# Engineering an antibody Fv against the quinol monooxygenase YgiN

Target, bacterial YgiN: MIKVIAKSFPKEGKVENILELSKELVKETLKENGCIKYEMYQDIKDPNVLIMIEEWETIEDLNSHMASEHFKRIVPKIGEYREKDSEISVCKKLI

Starting Fv: VH: QVQLQQSGPELVRPGVSVKISCKGSGYTFKDYYMHWVKQSHAESLEWIGVIDPEYLTKNYNQKFKDKATMTVDISSSTAYLELARLTSEDSAIYYCARSPSELYPMDYWGQGTLVTVSS VL: DIVMTQTPKFLLVSAGDKVTITCKASQSGNNLYTWYQQKPGQSPKLLIYYVFVQYTGVPDRFTGSGYGTDFTFTISTVQAEDLAVYFCQQTSDSGNTFGGGTKVEIK

The predicted pose of the binder on its target:
């Protein structure tokens, strides 16, 4: 099992733009083989911090996700609304 | 077998432009990102940028934004790097390299194209 | 802008030795780290990505580890064919940044 924690930092006033694009990304990603979890959260203290929490059966499933049509089409569009680079952690499960 | 075949060496004068090609074979060209990397000497790699052949999205290293232009021709499975207004500092080996996504590393590299800018 | 500081720049070792190469990023926040091998006259080859994941077909002696801003590449038992320059790379939304390289020579 692979866990991914991806923080993104929207430009001021652009959270909703990212959320709209993310709805389709989440919908299509949940159809993928090996996708266990794919959910977007907002930091309670800082509404300009969005967090995608992902779980994948294998690293190969994660790699296939990042090569998917919906990822390659949608993620660059989301990138236009980011203030700075995302913070991404790819983790293995220990416990 | 995945292969990236680059065009041959270029010897050019300062001030002209050069266009390097990179033909991909053994995979579906439009499904993979194409990166360009400059190697000025054995211990100096610099990322120039990346292009998605399918959606034509581009991301340039800011250092190269006024120097380099990336394009693709899907029908011939070929990526291009154009370098403008060459100086001696542009003399290097230039690599193409593919990746499945912008955040995945470069899994296959071309053989490199030597560009020499003579005075 | 992320600066990658790779050390050492040069290693002269004997076959069977352990090789350790370190990269330090100027900023924290992700673990999208890659290690490449470039043998003389060849293009770079992918060895390790996402800090610790071995690329397909990479021998077990090549490993990666690290967290935060400090990342380590190890060759547990170096062999003669491991003579190469090794590069780390950090990937972010804004692009890719390479370390300065480490030349490994076998005496």
């Amino acid at each position: 099992m692979i866990k991914v924690i991806a923080k993104s930092f929207p430009k001021e006033g652009k959270v909703e733009n990212i959320l709209e694009l993310s709805k389709e990304l989440v919908k299509e990603t949940l159809k993928e083989n090996g996708c266990i979890k794919y959910e977007m959260y907002q930091d309670i203290k800082d509404p300009n911090v969005l967090i995608m929490i992902e779980e994948w059966e294998t690293i190969e499933d994660l790699n296939s996700h990042m090569a998917s049509e919906h990822f390659k089409r949608i993620v660059p569009k989301i990138g236009e609304y980011r203030e700075k680079d995302s913070e991404i952690s790819v983790c293995k499960k220990l416990i | 077998q995945v292969q990236l075949q680059q065009s041959g060496p270029e010897l050019v004068r300062p001030g002209v432009s050069v266009k390097i090609s990179c033909k991909g074979s053994g995979y579906t060209f439009k499904d993979y990102y194409m990166h360009w990397v400059k190697q000025s000497h054995a211990e100096s790699l610099e990322w120039i940028g990346v292009i998605d052949p399918e959606y034509l999205t581009k991301n340039y290293n800011q250092k190269f934004k006024d120097k380099a232009t990336m394009t693709v021709d899907i029908s011939s499975s070929t990526a291009y790097l154009e370098l403008a207004r060459l100086t001696s500092e542009d003399s290097a080996i230039y690599y193409c390299a593919r990746s499945p996504s912008e955040l995945y590393p470069m899994d296959y590299w071309g053989q490199g194209t030597l560009v020499t800018v003579s005075s | 802008d992320i600066v990658m500081t790779q050390t050492p720049k040069f290693l002269l070792v004997s076959a069977g030795d352990k090789v350790t190469i370190t990269c330090k990023a100027s900023q924290s926040g992700n673990n999208l780290y890659t290690w490449y091998q470039q043998k003389p006259g060849q293009s770079p080859k992918l060895l390790i990505y996402y800090v610790f994941v071995q690329y397909t077909g990479v021998p077990d002696r090549f490993t990666g580890s690290g967290y935060g801003t400090d990342f380590t590449f190890t060759i547990s038992t170096v062999q003669a064919e491991d003579l190469a320059v090794y590069f780390c790379q950090q990937t972010s939304d804004s692009g890719n940044t390479f370390g300065g390289g480490t030349k490994v020579e076998i005496k």

Residues labeled VH or VL belong to the antibody and all others to YgiN, with numbering sequential along each chain rather than by an antibody convention. All structures and effects on binding described here were computed, not measured in a laboratory.

The site comprised a helical surface running from I59 to P76, a loop bearing R82, D85 and S86, and a strand from E87 to V90. In the starting model, the VH loops met the helical surface around N63, M66 and K72. The VL loops lay against the strand, the adjoining loop and I59. Each mutant was compared with its parent, the best design up to that point.

## 1. VL N30→S

Scored against the target, VL N30→S gave a predicted gain in affinity. In CDR-L1, the asparagine had rested against E87 and I88. Serine still touched I88 and added hydrogen bonding to the backbone of S86 and I88. Its short side chain probably placed a hydroxyl at a suitable distance from the exposed strand edge. This mutant became the parent.

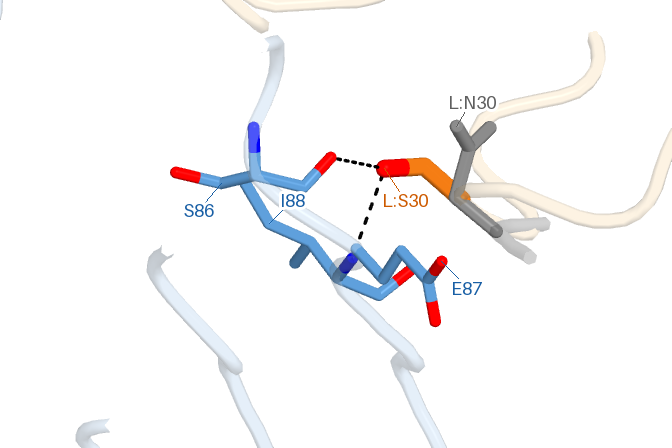
VL N30→S beside target S86, E87 and I88, with the old side chain in gray, the new one in orange and the target in blue. Dashes in these pictures mark polar contacts in a single prediction; the text follows the consensus of the predictions, so the two can differ.

## 2. VL L32→G and VL Y49→H

With VL L32→G and VL Y49→H, the binder was predicted to underperform the parent by a wide margin. VL L32 in CDR-L1 had packed against I88, and the framework residue VL Y49 had hydrogen-bonded to N63. The mutant could not be placed reliably on the target. Glycine removes a hydrophobic side chain and histidine has less reach than tyrosine, so either could have been responsible. Neither was kept.

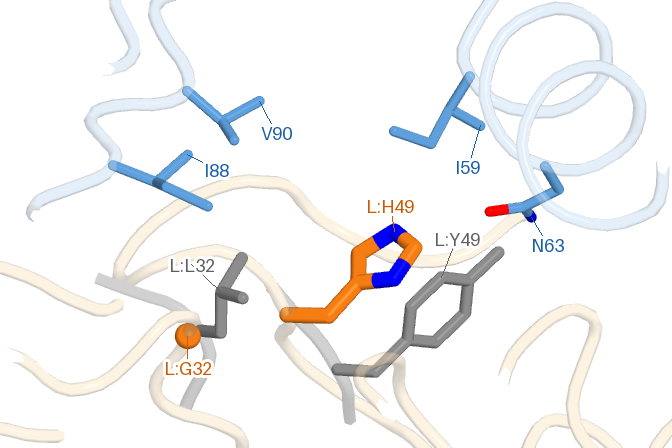
VL L32→G and VL Y49→H near target I59, N63, I88 and V90.

## 3. VH Y104→R and VL Y50→K

Carrying VH Y104→R and VL Y50→K, the binder plausibly bound far worse, according to the model. VH Y104 in CDR-H3 had lain against N63. VL Y50 in CDR-L2 had covered I59, M66 and V90 while hydrogen-bonding to N63. No dependable binding mode emerged, perhaps because flexible cations had replaced rings on an uncharged, largely hydrophobic patch. The parent was retained.

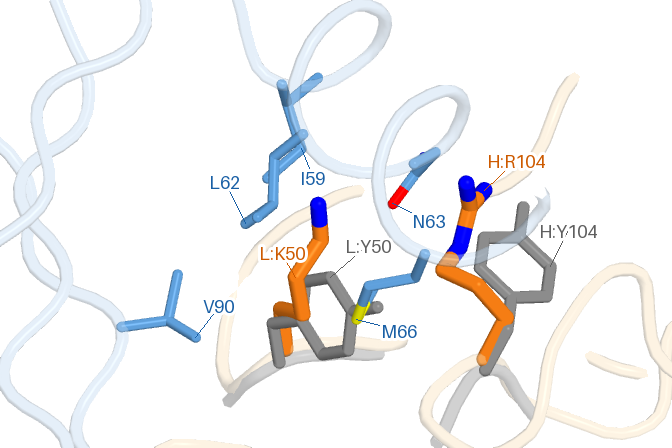
VH Y104→R and VL Y50→K, overlaid on the parent's pose, near target I59, L62, N63, M66 and V90.

## 4. VL F52→M and VL S94→T

With VL F52→M and VL S94→T adopted, the target was expected to be held more weakly. Methionine in CDR-L2 touched K92 as phenylalanine had. Threonine in CDR-L3 kept a side-chain hydrogen bond to D85 and packed against it, but lost the bond made by serine's backbone. The VL Y49 bond to N63 and the VL Y50 contact with M66 also disappeared, suggesting a small shift of the light chain. Both mutations were discarded.

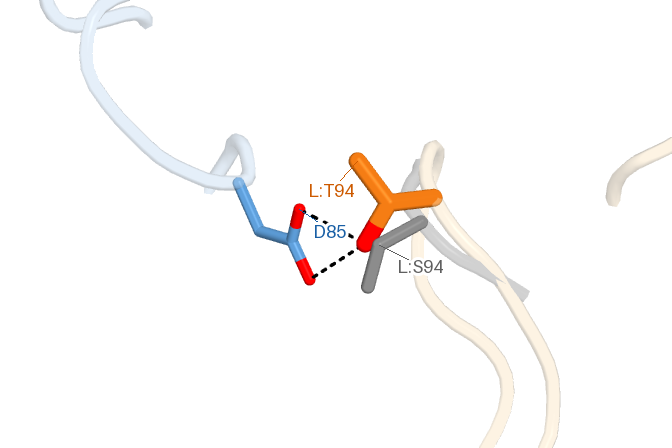
VL S94→T beside target D85.

## 5. VH Y33→D and VH Y55→F

For the mutant with VH Y33→D and VH Y55→F, predicted affinity improved. In CDR-H1, a ring lying against K72 gave way to a carboxylate that formed a salt bridge with it. In CDR-H2, phenylalanine gave up the hydrogen bond to E69 but packed along E69, K72 and R73.

VH D52 and VH E54 lost their salt bridges to K72, while CDR-H3 gained hydrogen bonds, from the VH P100 backbone to K72 and from VH S101 to the M66 backbone. The lysine may have found a better-placed partner, although the two mutations could not be credited separately. Both were carried forward.

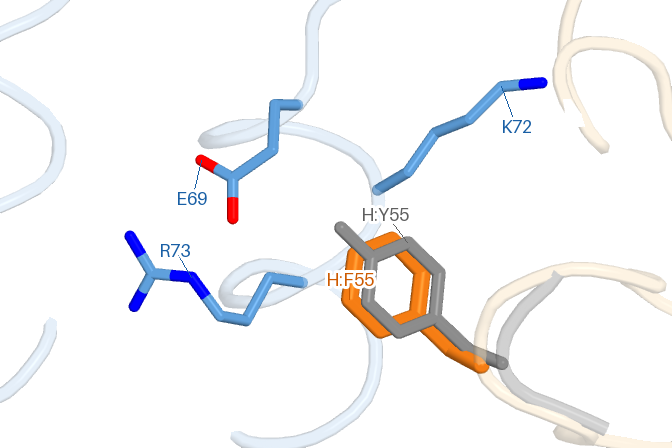
VH Y55→F beside target E69, K72 and R73.

## 6. VH F55→Y and VL S30→N

As a result of VH F55→Y and VL S30→N, predicted affinity was lost. Both restored starting residues. Tyrosine recovered its hydrogen bond to E69, whereas asparagine exchanged bonds to the S86 and I88 backbone for simple packing on E87 and I88. Given the first mutant, the loss of serine probably contributed. The parent stood.

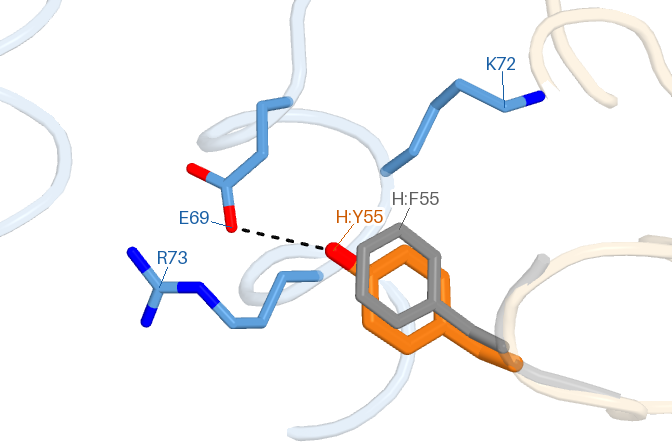
VH F55→Y beside target E69, K72 and R73.

## 7. VL F52→R and VL S94→T

Against the target, VL F52→R with VL S94→T gave a large computed loss in affinity. The parent had packed VL F52 on K92 and bonded VL S94 to D85, but the mutant had no reliable pose. Mutant 4 had remained docked with the same threonine, which cast suspicion on arginine, possibly repelled by K92. Neither mutation was kept.

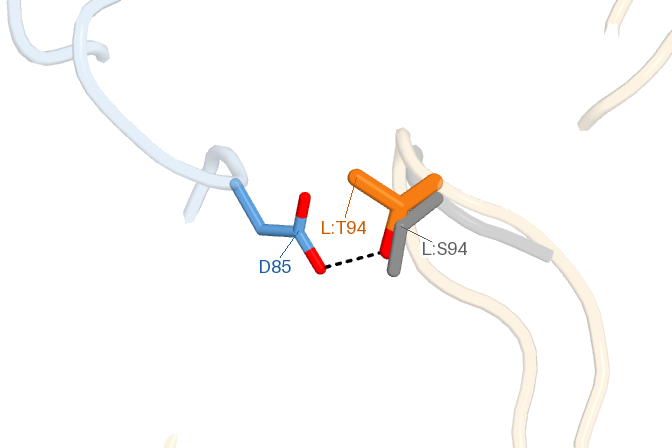
VL S94→T beside target D85.

## 8. VH P100→A and VL Y49→K

Assessed with VH P100→A and VL Y49→K, the binder fell far below the parent in predicted binding. The proline's backbone had bonded to K72, and the tyrosine had touched I59 and bonded to N63. The model found no convincing complex. Alanine may have loosened CDR-H3, or lysine may have been a poor substitute for the ring beside I59. The parent was unchanged.

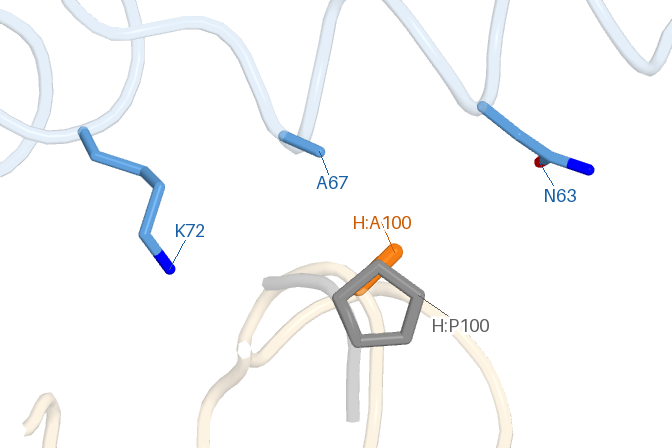
VH P100→A near target N63, A67 and K72.

## 9. VL Y49→N and VL D93→E

With VL Y49→N and VL D93→E in place, the model suggested that the binder bound worse. Asparagine made no lasting contact where tyrosine had reached I59 and N63. Glutamate in CDR-L3 reproduced the aspartate's contacts, including the R82 salt bridge, the bonding to S86 and the proximity to the like-charged D85. Elsewhere, VH D52 regained K72 and VH Y104 touched M66, but the VH D31 backbone released K72. The shortened VL residue 49 seemed the likelier cause, and the mutant was dropped.

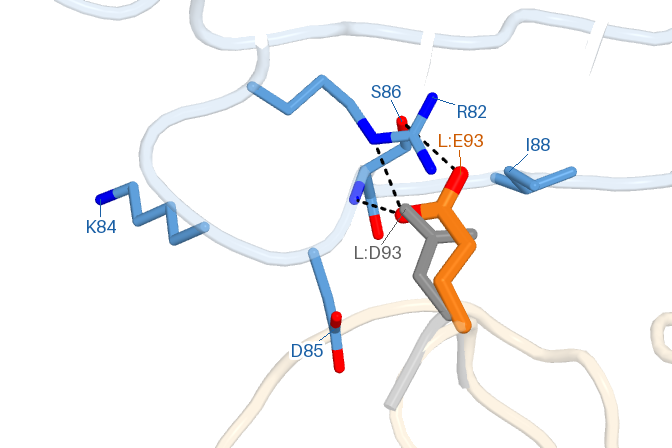
VL D93→E among target R82, K84, D85, S86 and I88.

## 10. VL S30→A and VL Y49→W

Once VL S30→A and VL Y49→W were introduced, the target was predicted to be held much more weakly. No trustworthy pose was obtained. Alanine lacked the hydroxyl that had bonded to the S86 and I88 backbone. Tryptophan, though aromatic, was bulkier than tyrosine and had no hydroxyl to offer N63. Either change might have mattered, and neither was retained.

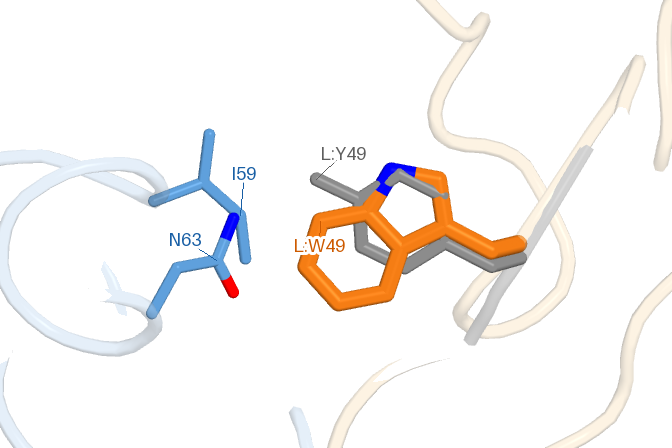
VL S30→A's partner mutation, VL Y49→W, overlaid on the parent's pose beside target I59 and N63.

## 11. VH Y104→F and VL S92→R

For VH Y104→F with VL S92→R, computed affinity rose. Phenylalanine packed on N63 as tyrosine had, so the hydroxyl appeared dispensable. In CDR-L3, arginine replaced a hydrogen bond to D85 with a salt bridge. Charge pairing was the more evident explanation, though it was not tested alone. This mutant became the parent.

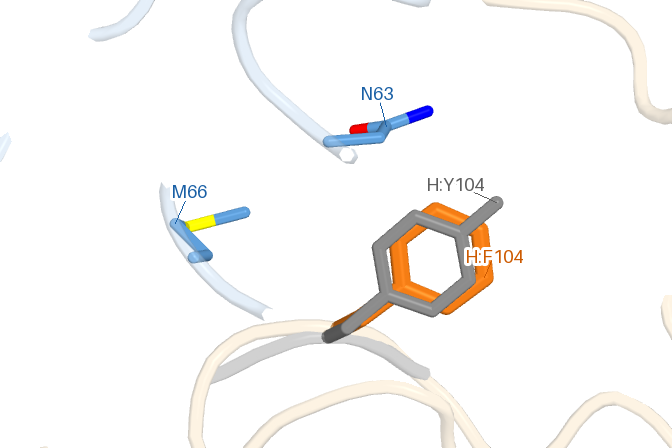
VH Y104→F beside target N63 and M66.

## 12. VL G29→L and VL D93→Y

Following VL G29→L and VL D93→Y, some predicted affinity was lost. The CDR-L1 glycine had only grazed E87, whereas leucine touched D85 and made a backbone hydrogen bond with I88. Tyrosine packed on V75, R82, S86 and I88 but forfeited the R82 salt bridge and the bonding to S86. VL S30 and VH D31 also lost their hydrogen bonds to the target, while VH D52 regained K72. The added packing apparently did not repay the polar losses, and the parent was kept.

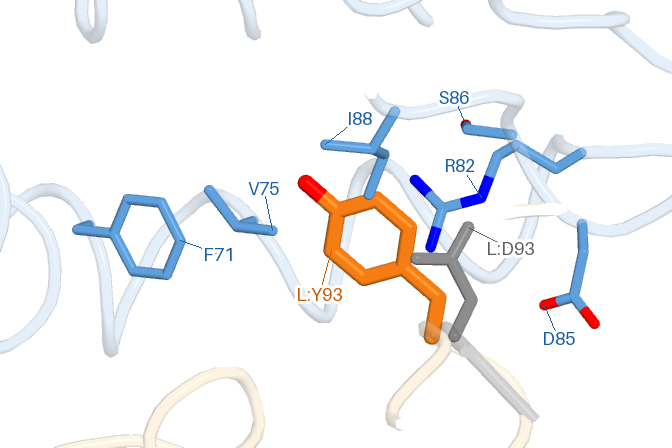
VL D93→Y among target F71, V75, R82, D85, S86 and I88.

## 13. VH D52→L and VH E102→F

Modelled against the target, VH D52→L with VH E102→F gave a gain in affinity. In CDR-H2, aspartate had only brushed K72, and leucine lightly touched K72 and P76. In CDR-H3, glutamate had made no persistent contact, but phenylalanine settled against F71, K72, V75 and P76. VH L103 now reached F71, and VH D33 packed on K72. Covering this hydrophobic patch probably drove the gain, although removing the acid at VH 52 may have helped. Both mutations were carried forward.

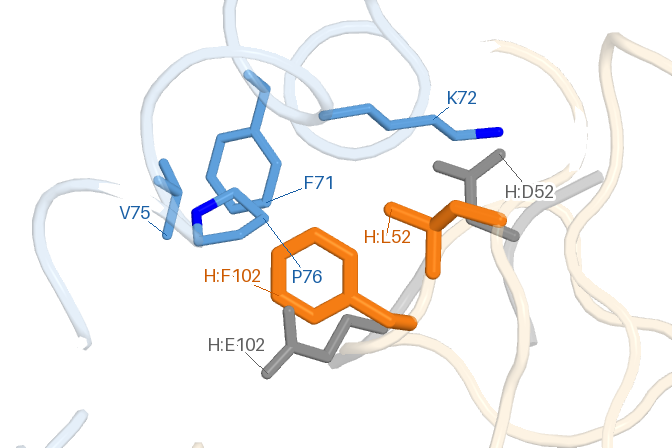
VH D52→L and VH E102→F beside target F71, K72, V75 and P76.

## 14. VH L52→F

With VH L52→F alone, the binder was predicted to underperform the parent greatly. Phenylalanine lost even the leucine's light contact with K72 and P76. Packing also vanished between VH D33 and K72, VH F55 and E69, and VH T57 and P76. The ring was probably too bulky for this position and displaced its neighbors. Leucine was retained.

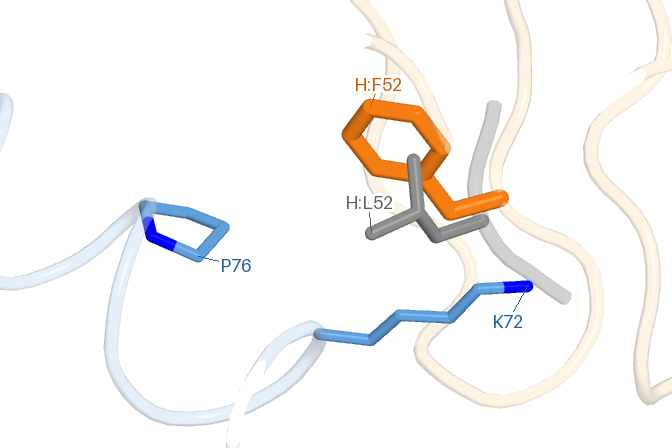
VH L52→F near target K72 and P76.

## 15. VH F55→Y and VL R92→S

With VH F55→Y and VL R92→S in place, the binder plausibly bound worse in the model. Tyrosine again hydrogen-bonded to E69, while serine reduced the D85 salt bridge to a hydrogen bond. VH D33 and VH F102 both stopped packing on K72. As in mutant 6, the restored bond to E69 did not rescue the pair, but its own effect remained unresolved. The parent stood.

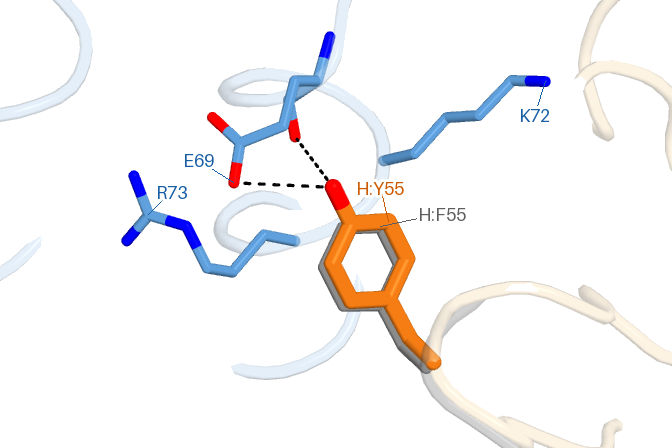
VH F55→Y beside target E69, K72 and R73.

## The final design

Mutant 13 was the best overall, with a confidently modelled interface and predicted binding far better than the start. It carried VH Y33→D, D52→L, Y55→F, E102→F and Y104→F, together with VL N30→S and S92→R.

Final Fv: VH: QVQLQQSGPELVRPGVSVKISCKGSGYTFKDYDMHWVKQSHAESLEWIGVILPEFLTKNYNQKFKDKATMTVDISSSTAYLELARLTSEDSAIYYCARSPSFLFPMDYWGQGTLVTVSS VL: DIVMTQTPKFLLVSAGDKVTITCKASQSGSNLYTWYQQKPGQSPKLLIYYVFVQYTGVPDRFTGSGYGTDFTFTISTVQAEDLAVYFCQQTRDSGNTFGGGTKVEIK

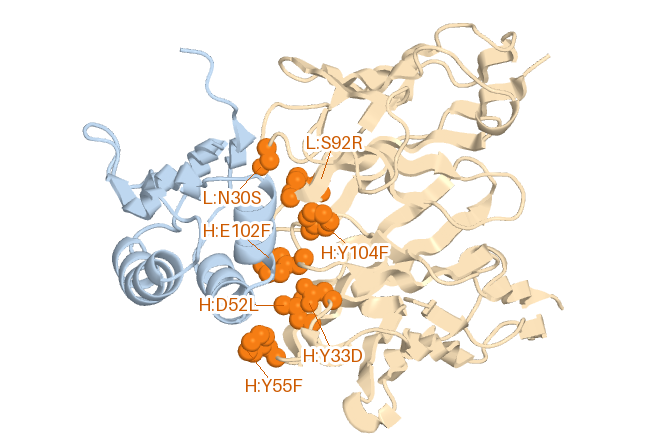
The final complex, with the target in pale blue, the binder in pale orange and side chains differing from the start as orange spheres.

## What YgiN wants from a binder

On the helical surface, the predictions favored an acid at VH 33 to pair with K72, surrounded by nonpolar packing. VH F102 covered F71, V75 and P76, and VH F55 lay along E69, K72 and R73. Around I59 and N63, they favored keeping the rings of VL Y49, VL Y50 and VH F104.

Along the strand and loop, they favored a small hydroxyl at VL 30 for the target backbone and leucine at VL 32 against I88. Complementary charges suited CDR-L3, with arginine at VL 92 for D85 and an acid at VL 93 for R82, while VL S94 also bonded to D85.

The clearest change to avoid was a bulky ring at VH 52. The predictions also disfavored every mutant that replaced VL Y49, put positive charges at VL 50, VL 52 or VH 104, or traded the VL 93 acid for a ring. Those warnings came from paired mutations and were therefore less certain.